Antibody Fv variants against a PqqD family chaperone

The target is the PqqD family peptide modification chaperone from Allosaccharopolyspora coralli.

Target sequence: MKVNLCRHVTHSAFPDGSAVLLDGKAGRYWQLNETGNLMLKHLLSGQSATETARLMGSELPVSPAQLEHDLAILITQLESANLVRRKK

Starting Fv, numbered sequentially along each chain: VH: QVQLVESGGGVVQPGRSLRLSCAASGFTFSNSFMHWVRQAPGKGLEWVAVILQDPDAKSYIESVKGRFTISRDNSKNTLYLQMNSLRVEDTAVYYCALSRVNSGFSIENWGQGTLVTVSS VL: DVVMTQSPLSLAVTLGQPASISCRSTQSLLNNDGNSYLNWFQQRPGQSPRRLIYKASNRASGVPDRFSGSESGTDFTLKISRVEAEDVGLYYCMQSVQFPQTFGQGTKVEIK

Structure prediction before any mutation:
Amino acid sequence: MKVNLCRHVTHSAFPDGSAVLLDGKAGRYWQLNETGNLMLKHLLSGQSATETARLMGSELPVSPAQLEHDLAILITQLESANLVRRKK
Amino acid sequence: QVQLVESGGGVVQPGRSLRLSCAASGFTFSNSFMHWVRQAPGKGLEWVAVILQDPDAKSYIESVKGRFTISRDNSKNTLYLQMNSLRVEDTAVYYCALSRVNSGFSIENWGQGTLVTVSS
Amino acid sequence: DVVMTQSPLSLAVTLGQPASISCRSTQSLLNNDGNSYLNWFQQRPGQSPRRLIYKASNRASGVPDRFSGSESGTDFTLKISRVEAEDVGLYYCMQSVQFPQTFGQGTKVEIK
């Protein structure tokens, strides 16, 4: 399952690895810590949640199962906030 | 020591233009969000505009859209406000201001302000 | 737009006594990080504003501990535990949860 940013959403990354999503239509921001931003970058590059969890699990001291759970939460939150939309 | 120094204020007639500048130092300008906030004489504070670290990411109050343009030059550490079609109600002290994400986009530092007077 | 309403608009306080300023927003200021993005600023006569409080209750660097902020829902309070002569001036709340960012009307604090 892949996602795209909604059309009026800007992704702005910071040097510490964190980021913000700015919804230009609503004028609101969504903050991502370093891990959340890395998850989103993988998903936006076209990787599935399962592939993302495997890749991040090989680089981080967090299990792939926990990462897959956190990815599902992140996608649901961003979709509910109208920041991303799913692709098939 | 963050410093923000505004310039370019003055007295102009309605319908004319002014360009404000803000020279910034003491922080990494390219990583910051920059704002203009104004205060009419004897009145409260009014947020006017913001520009993010991406210079194309901007927002304005409705009353200045189409007339004011916020911009930044990261190579010169300078923020600008181009004000066209000025109206009497634009008369105010204009403050350059800085915010960062980690404080919840709070305005952390303010310049000393530059006075813009629009009168016939 | 989020409307911020301050109360009172003018406050006269005896030196050394507490002062309290209220700010109410028309909607939640809560961000996805769990913090309310409510800010307090002080503007002394003839000076630029300075930040006192951010994220509802965090004191900015260099701000004396007699200043504190608190929240309950959409109601926010700035307290000065013991007012000093240097605390005279205007106080503003501001929401920074969305654009346009918006200020309250201001509260003038004086010594009586």
């Amino acid at each position: 399952m892949k996602v795209n940013l909604c059309r009026h959403v800007t992704h702005s990354a910071f040097p510490d690895g964190s980021a913000v999503l700015l919804d230009g239509k609503a004028g609101r921001y969504w903050q991502l810590n370093e891990t959340g931003n890395l998850m989103l970058k993988h998903l936006l590059s076209g990787q599935s949640a399962t592939e993302t969890a495997r890749l991040m699990g090989s680089e981080l001291p967090v299990s792939p199962a926990q990462l897959e759970h956190d990815l599902a939460i992140l996608i649901t939150q961003l979709e509910s906030a109208n920041l991303v939309r799913r692709k098939k | 020591q963050v410093q923000l120094v505004e310039s370019g204020g003055g007295v102009v007639q309605p319908g004319r233009s002014l360009r404000l500048s803000c020279a910034a130092s003491g922080f990494t300008f390219s990583n910051s969000f920059m704002h203009w906030v104004r205060q009419a004489p004897g009145k409260g504070l009014e947020w006017v505009a913001v520009i993010l670290q991406d210079p194309d990411a901007k927002s304005y109050i409705e009353s200045v859209k189409g007339r004011f343009t916020i911009s930044r030059d990261n190579s010169k550490n300078t923020l600008y406000l181009q004000m066209n079609s000025l109206r009497v109600e634009d008369t105010a002290v204009y403050y350059c201001a800085l915010s960062r994400v980690n404080s919840g986009f709070s305005i952390e530092n303010w310049g000393q302000g530059t006075l813009v007077t629009v009168s016939s | 737009d989020v409307v911020m309403t301050q109360s009172p608009l003018s406050l006269a306080v005896t030196l050394g006594q507490p002062a309290s300023i209220s700010c109410r927003s028309t909607q939640s200021l809560l961000n996805n990080d769990g913090n309310s993005y409510l800010n307090w600023f002080q503007q002394r006569p003839g000076q630029s504003p300075r930040r006192l409080i951010y994220k509802a209750s965090n004191r900015a660097s260099g701000v004396p501990d007699r200043f504190s902020g608190s929240e309950s829902g959409t109601d926010f309070t700035l307290k000065i535990s013991r007012v000093e002569a240097e605390d005279v001036g205007l106080y503003y709340c501001m929401q920074s949860v969305q654009f346009p960012q918006t200020f309250g009307q201001g509260t003038k604090v004086e010594i009586k």

Every structure and outcome here is a computed prediction, and none has been measured.

1. With D to S at heavy position 54 and N to D at light position 31, the binder is predicted to fall far short of its parent, the starting design. In the parent, heavy D54 grazes target T10, and light N31 grazes target Y29 and Q31. The variant cannot be placed on the target reliably, so there are no new contacts to compare. Both substitutions alter charge, but such faint original contacts do not explain the loss. The parent stays.

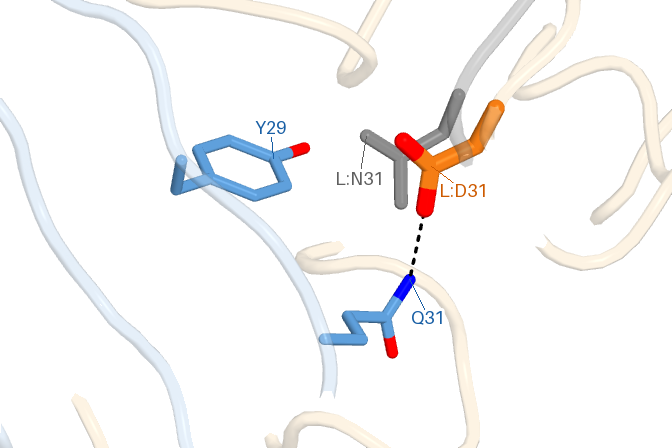
N to D at light position 31, with the old side chain in gray, the new one in orange and target Y29 and Q31 in blue. Dashes in these pictures mark polar contacts in a single prediction; the description keeps to bonds found in a majority of the models.

2. When D to N at light position 33 and Y to H at light position 37 are introduced, the modelled complex is tighter. Light 33 only brushes target Q31 in either form. Light 37 gives up its hydrogen bond to target Q31, and the histidine just reaches target Y29. The gains lie in CDR-H2: heavy D54 hydrogen bonds to target S12, and heavy S59 settles against target G24 and bonds to its backbone. A small shift of the whole Fv may be responsible. This variant becomes the parent.

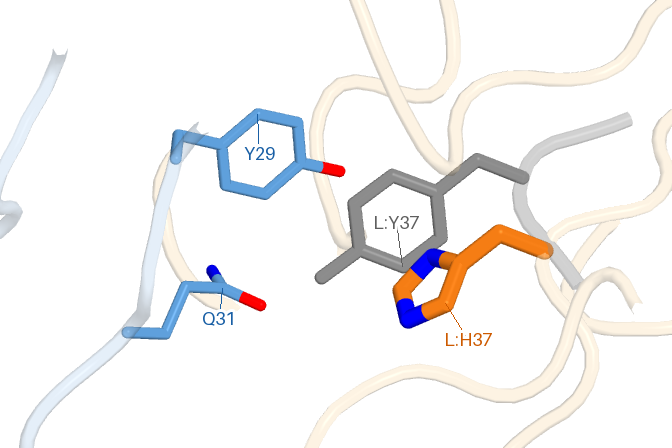
Y to H at light position 37, with target Y29 and Q31.

3. Changing L to T at heavy position 52 and S to N at heavy position 59 weakens predicted affinity. Heavy L52 rests against target V20 and L22, whereas the shorter, more polar threonine only skims target S12 and L22. Heavy N59 loses the serine's hold on target G24, and the bond from heavy D54 to target S12 also goes. New contacts elsewhere, including light chain hydrogen bonds to target R28, apparently cannot compensate for a looser CDR-H2. Neither substitution is kept.

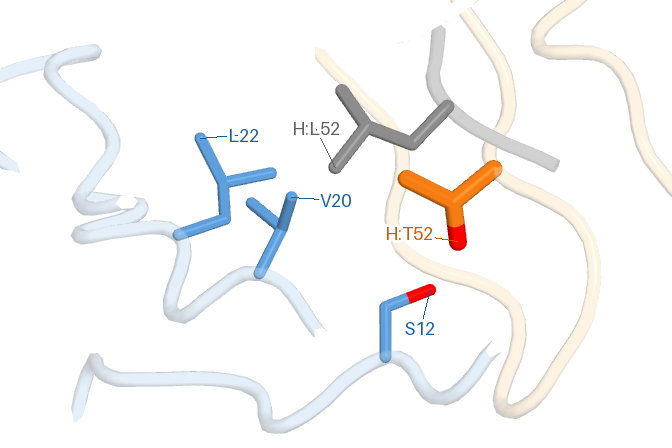
L to T at heavy position 52, with target S12, V20 and L22.

4. The variant with N to E at heavy position 31 and H to Y at light position 37 shows improved predicted binding. Heavy 31 lies against target P15 before and after. The restored light Y37 leans on target Y29 and again hydrogen bonds to target Q31. Heavy F105 also gains contact with target V20 and Q31, and heavy Q53 bonds to the target S12 backbone. The tyrosine's longer reach is a plausible explanation, though the glutamate may contribute too. Both are carried forward.

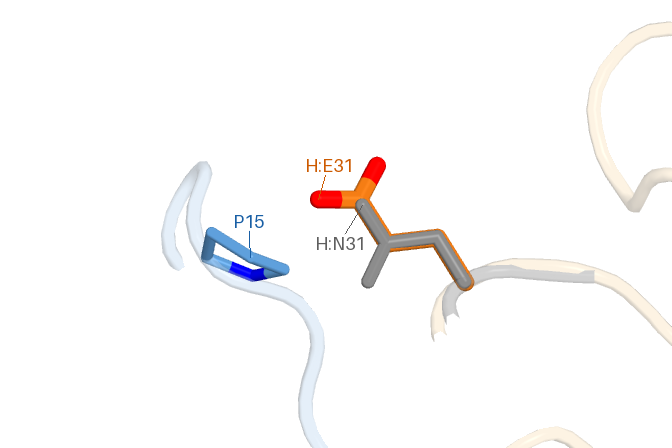
N to E at heavy position 31, with target P15.

5. With E to R at heavy position 31 and G to S at heavy position 104 in place, the binder is expected to underperform the parent. Local contacts hardly change: the arginine still meets target P15, and heavy 104 remains at the fringe of target Y29. However, heavy Q53 and D54 lose contacts with target S12, and a backbone hydrogen bond to target Q31 passes from heavy V101 to heavy S103. Either the charge reversal or the loss of a flexible glycine could be disturbing the loops. The parent stays.

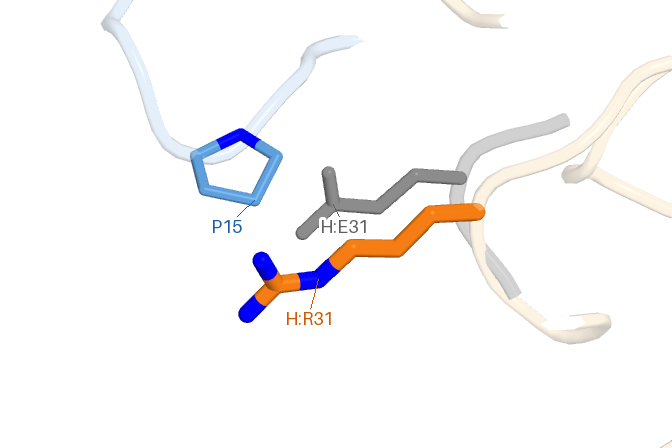
E to R at heavy position 31, with target P15.

6. When N to H at light position 33 and V to F at light position 97 are introduced, the predicted complex is far weaker. In the parent, light N33 brushes target Q31, and the light V97 backbone hydrogen bonds to target Y29. No trustworthy bound arrangement emerges for the variant. The bulkier rings might crowd the light chain loops, but without a reliable structure that is a guess. Both are dropped.

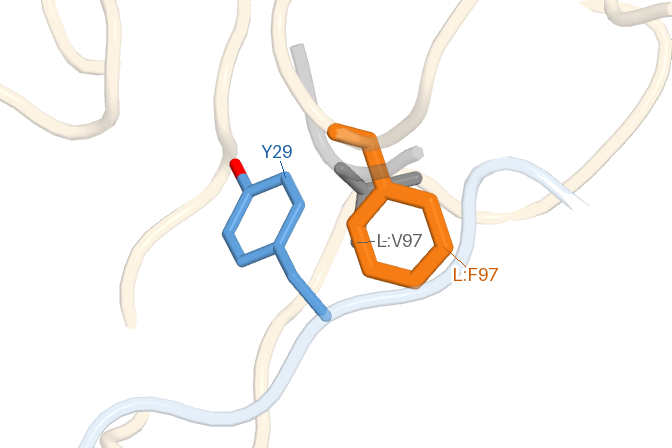
V to F at light position 97, with target Y29.

7. Substituting D to L at heavy position 54 and G to M at heavy position 104 sharply lowers computed affinity. Heavy D54 sits against target S12 and hydrogen bonds to it, while the nonpolar leucine only grazes target H11 and S12. The methionine reaches target Q31, but heavy V101 stops packing there. Heavy Q53 also loses its bonds to the backbone of target S12 and A13. The added hydrophobic bulk seems to unsettle its neighbors, and the parent is retained.

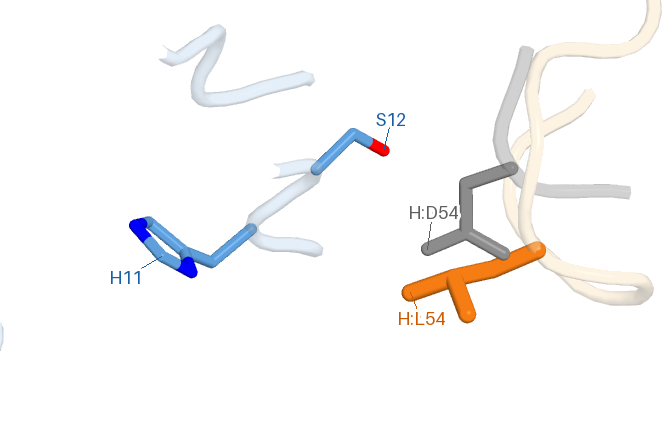
D to L at heavy position 54, with target H11 and S12.

8. For the variant with F to W at heavy position 33 and F to I at light position 99, predicted binding is impaired. Light I99 preserves the phenylalanine's contacts with target L22, G27 and Y29, including the backbone-to-backbone hydrogen bond with G27. Heavy 33 changes partners, leaving target F14 for V20 and Y29, and heavy D54 lets go of target S12. The larger ring may fit awkwardly, although isoleucine could also cover its patch less fully. Neither is kept.

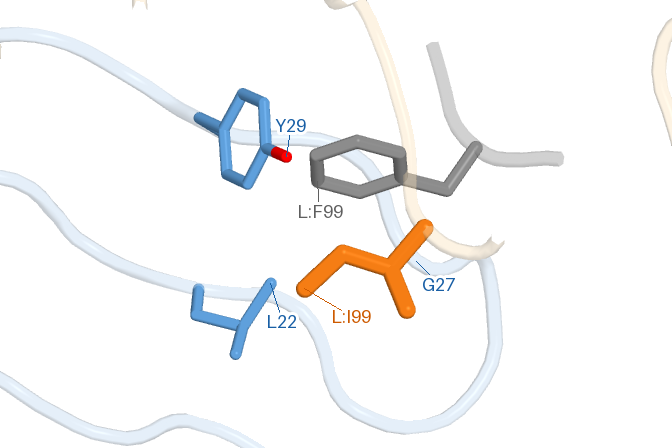
F to I at light position 99, with target L22, G27 and Y29.

9. With E to W at heavy position 31 and F to V at heavy position 33, the binder is predicted to outbind the parent. The glutamate meets only target P15, while the tryptophan covers both F14 and P15, a ring-rich surface that suits a broad aromatic side chain. Heavy 33 gives up target F14 and has no lasting contact as valine. Heavy V101 gains target V20, though heavy Q53 and D54 lose their bonds to target S12. In effect, the job of covering target F14 seems to move from heavy 33 to heavy 31. This variant is the new parent.

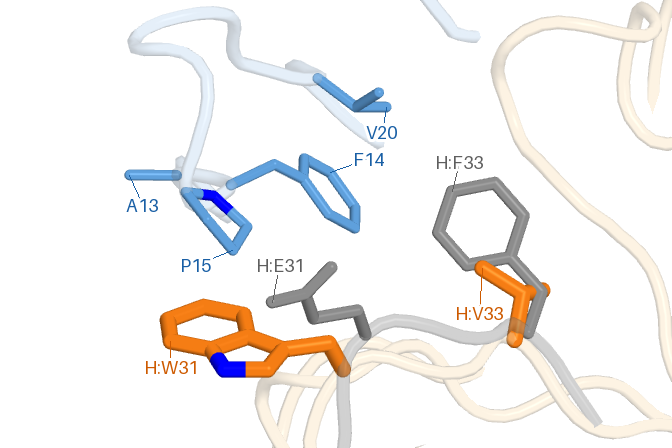
E to W at heavy position 31 and F to V at heavy position 33, with target A13, F14, P15 and V20.

10. When F to G at heavy position 105 and S to G at light position 96 are introduced, the modelled complex is much weaker. The heavy F105 ring lies across target V20 and Y29, and the light S96 backbone hydrogen bonds to Y29. Each glycine retains only a glancing contact with that tyrosine. Removing the ring probably leaves a hollow, and glycines may slacken both loops. Farther away, heavy W31 loses target F14 and heavy L52 loses target V20. The parent stays.

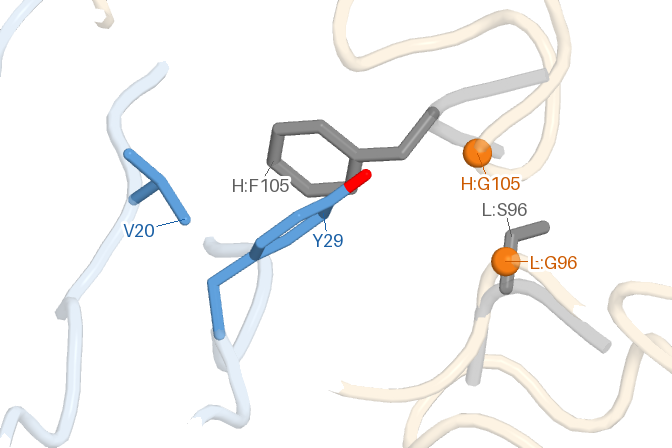
F to G at heavy position 105 and S to G at light position 96, with target V20 and Y29.

11. Changing S to L at heavy position 59 and V to I at heavy position 101 leaves predicted affinity about as it is. Like the valine, heavy I101 contacts target F14, V20 and Q31 and bonds to Q31 through its backbone. Heavy L59 cannot make the serine's hydrogen bond to target G24, but it stays against that residue and adds target L22. Hydrophobic contact may be making up for the lost bond. With no clear gain, neither is adopted.

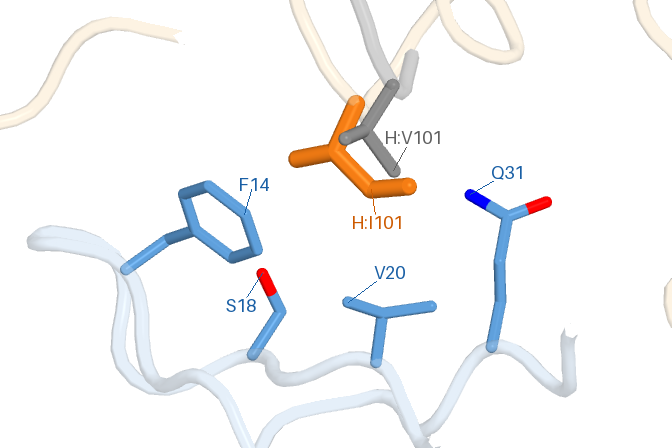
V to I at heavy position 101, with target F14, S18, V20 and Q31.

12. In the variant with D to Q at heavy position 54 and V to L at heavy position 101, computed binding is essentially unchanged. Heavy D54 now only skirts target T10, H11 and S12, and glutamine makes firmer contact with S12. The leucine keeps the valine's contacts with target F14, V20 and Q31, suggesting that this site accepts several aliphatic shapes. Meanwhile, heavy L52 trades target V20 for S12, and heavy Q53 slips off target F14. The parent is retained.

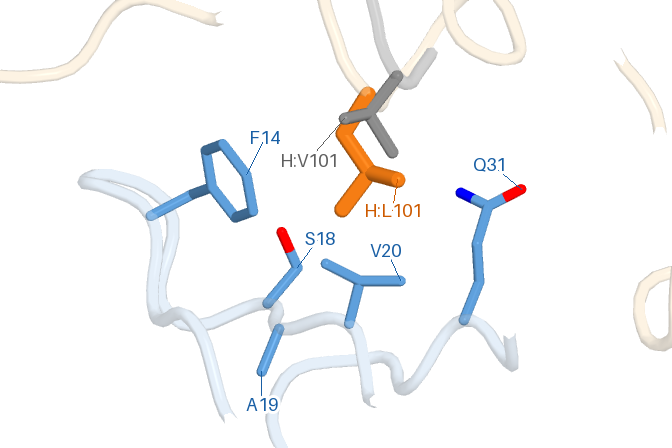
V to L at heavy position 101, with target F14, S18, A19, V20 and Q31.

13. With S to A at heavy position 59 and F to I at heavy position 105 in place, the binder is predicted to trail the parent. Alanine lacks the hydroxyl that bonds to the target G24 backbone, and hardly reaches that residue. Heavy I105 keeps target Y29 but loses V20, and light Y37 no longer leans on target Y29. A branched side chain seems unable to span the same surface as a flat ring, though either substitution could account for the decline. Both are dropped.

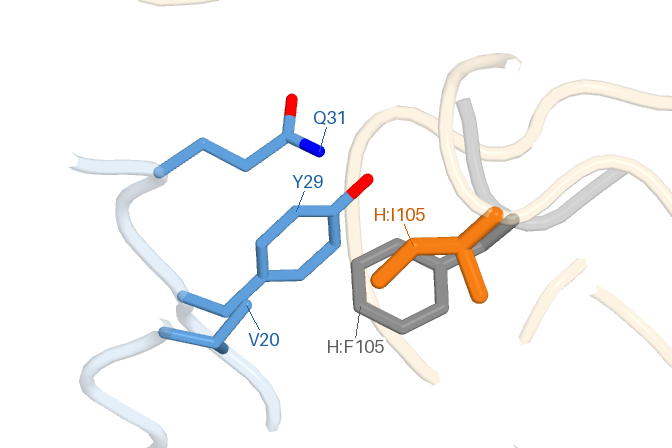
F to I at heavy position 105, with target V20, Y29 and Q31.

14. When Q to Y at heavy position 53 and D to S at heavy position 54 are introduced, the complex is expected to be far weaker. Heavy Q53 touches target F14 and hydrogen bonds to the target A13 backbone. Tyrosine lies against both residues but makes no such bond, which may leave a backbone group on that strand without a partner. Heavy 54 has only marginal contact before and after. Along the loop, heavy A57 loses target T10 and heavy S59 loses its bond to target G24. The parent stays.

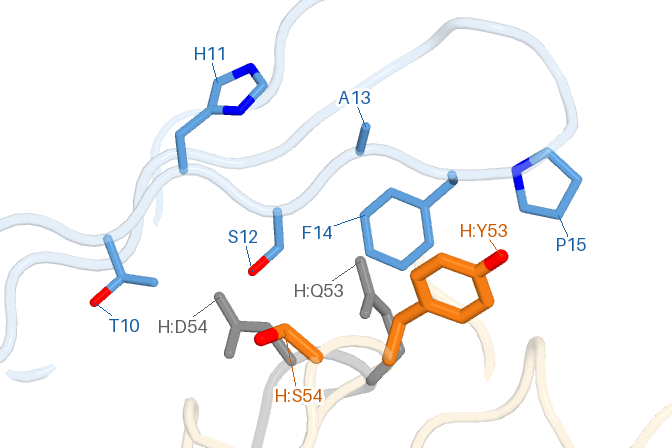
Q to Y at heavy position 53 and D to S at heavy position 54, with target T10 through P15.

15. Substituting A to M at heavy position 57 and V to M at light position 97 greatly weakens predicted affinity. The small heavy A57 fits against target T10, whereas methionine stretches to target S12 and L22. Heavy L52 loses both target V20 and L22, and heavy W31 loses target F14, so the long side chain may be displacing better contacts. Light 97 only brushes target Y29 in either form, but an indirect effect remains possible. Neither is kept.

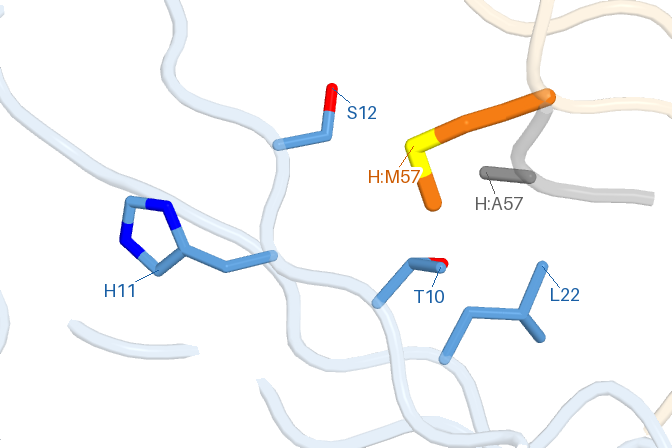
A to M at heavy position 57, with target T10, H11, S12 and L22.

16. For the variant with N to I at light position 32 and S to Q at light position 96, modelled binding is severely impaired. Light N32 rests on target W30 and hydrogen bonds to the target Q31 backbone. Isoleucine keeps W30 and reaches target Q77, but its side chain cannot make that bond. Light Q96 preserves the backbone bond to target Y29 while adding bulk. Heavy S59 loses target G24 and heavy V101 loses its bond to target Q31, suggesting a disturbance that spreads across both chains. The parent is retained.

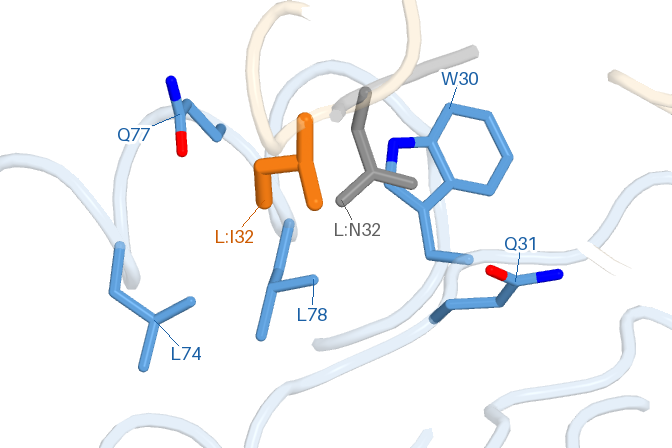
N to I at light position 32, with target W30, Q31, L74, Q77 and L78.

17. With S to G at heavy position 59 and F to L at heavy position 105, the binder is predicted to fall well behind the parent, a large loss. Glycine gives up the serine's contact and hydrogen bond with target G24. Leucine, like isoleucine before it, holds target Y29 but misses V20, and light Y37 again comes away from target Y29. Heavy K65 also loses its bond to the target K25 backbone. The repeated pattern suggests that the ring matters, although heavy 59 changes in both cases. Both substitutions are dropped.

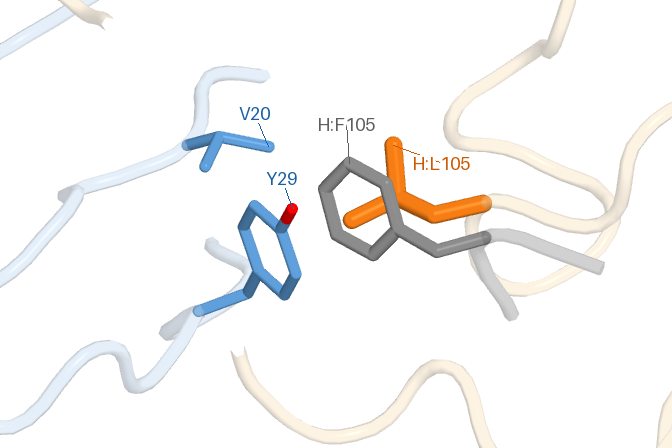
F to L at heavy position 105, with target V20 and Y29.

The best design overall is variant 9, which has a confidently modelled interface and is predicted to bind far better than the starting Fv. Its net changes are N to W at heavy position 31, F to V at heavy position 33 and D to N at light position 33.

Final sequence: VH: QVQLVESGGGVVQPGRSLRLSCAASGFTFSWSVMHWVRQAPGKGLEWVAVILQDPDAKSYIESVKGRFTISRDNSKNTLYLQMNSLRVEDTAVYYCALSRVNSGFSIENWGQGTLVTVSS VL: DVVMTQSPLSLAVTLGQPASISCRSTQSLLNNNGNSYLNWFQQRPGQSPRRLIYKASNRASGVPDRFSGSESGTDFTLKISRVEAEDVGLYYCMQSVQFPQTFGQGTKVEIK

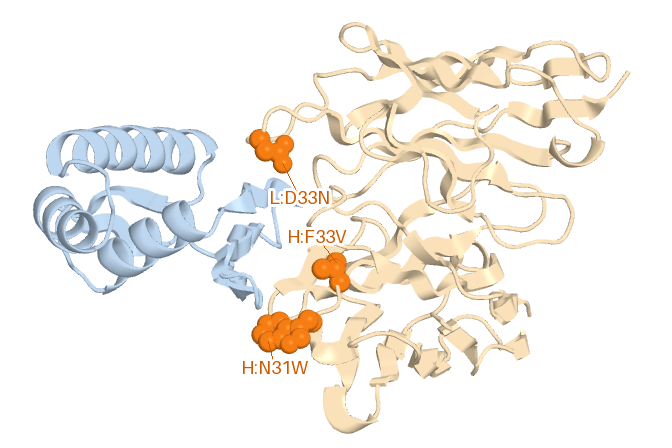
The whole final complex, with the target in pale blue, the binder in pale orange and the side chains that differ from the start as orange spheres.

The predictions favor a binder that covers the hydrophobic face of the target's strands, formed by F14, V20, L22 and Y29. Because the substitutions come in pairs, preferences at single positions are inferences. The favored arrangement has tryptophan at heavy 31 over target F14 and P15, paired with a small valine at heavy 33. Leucine at heavy 52 covers target V20 and L22, phenylalanine at heavy 105 spans target V20 and Y29, and phenylalanine at light 99 meets target L22, G27 and Y29. Heavy 101 appears to accept valine, isoleucine or leucine.

Around that core, the predictions favor hydrogen bonds, many to the target's backbone: heavy Q53 to target A13, heavy S59 to target G24, heavy K65 to target K25 and light N32 to target Q31. Light N31 and Y37 also bond to target Q31, and the light S96 backbone bonds to target Y29. Glutamine seems tolerated at heavy 54, as does leucine at heavy 59.

The predictions argue against removing the ring at heavy 105, shrinking heavy 52 or 59, and trading the amides at heavy 53 or light 32 for greasier side chains. They also disfavor extra bulk at heavy 57, heavy 104, light 96 and light 97, where larger side chains tend to come with the loss of contacts elsewhere.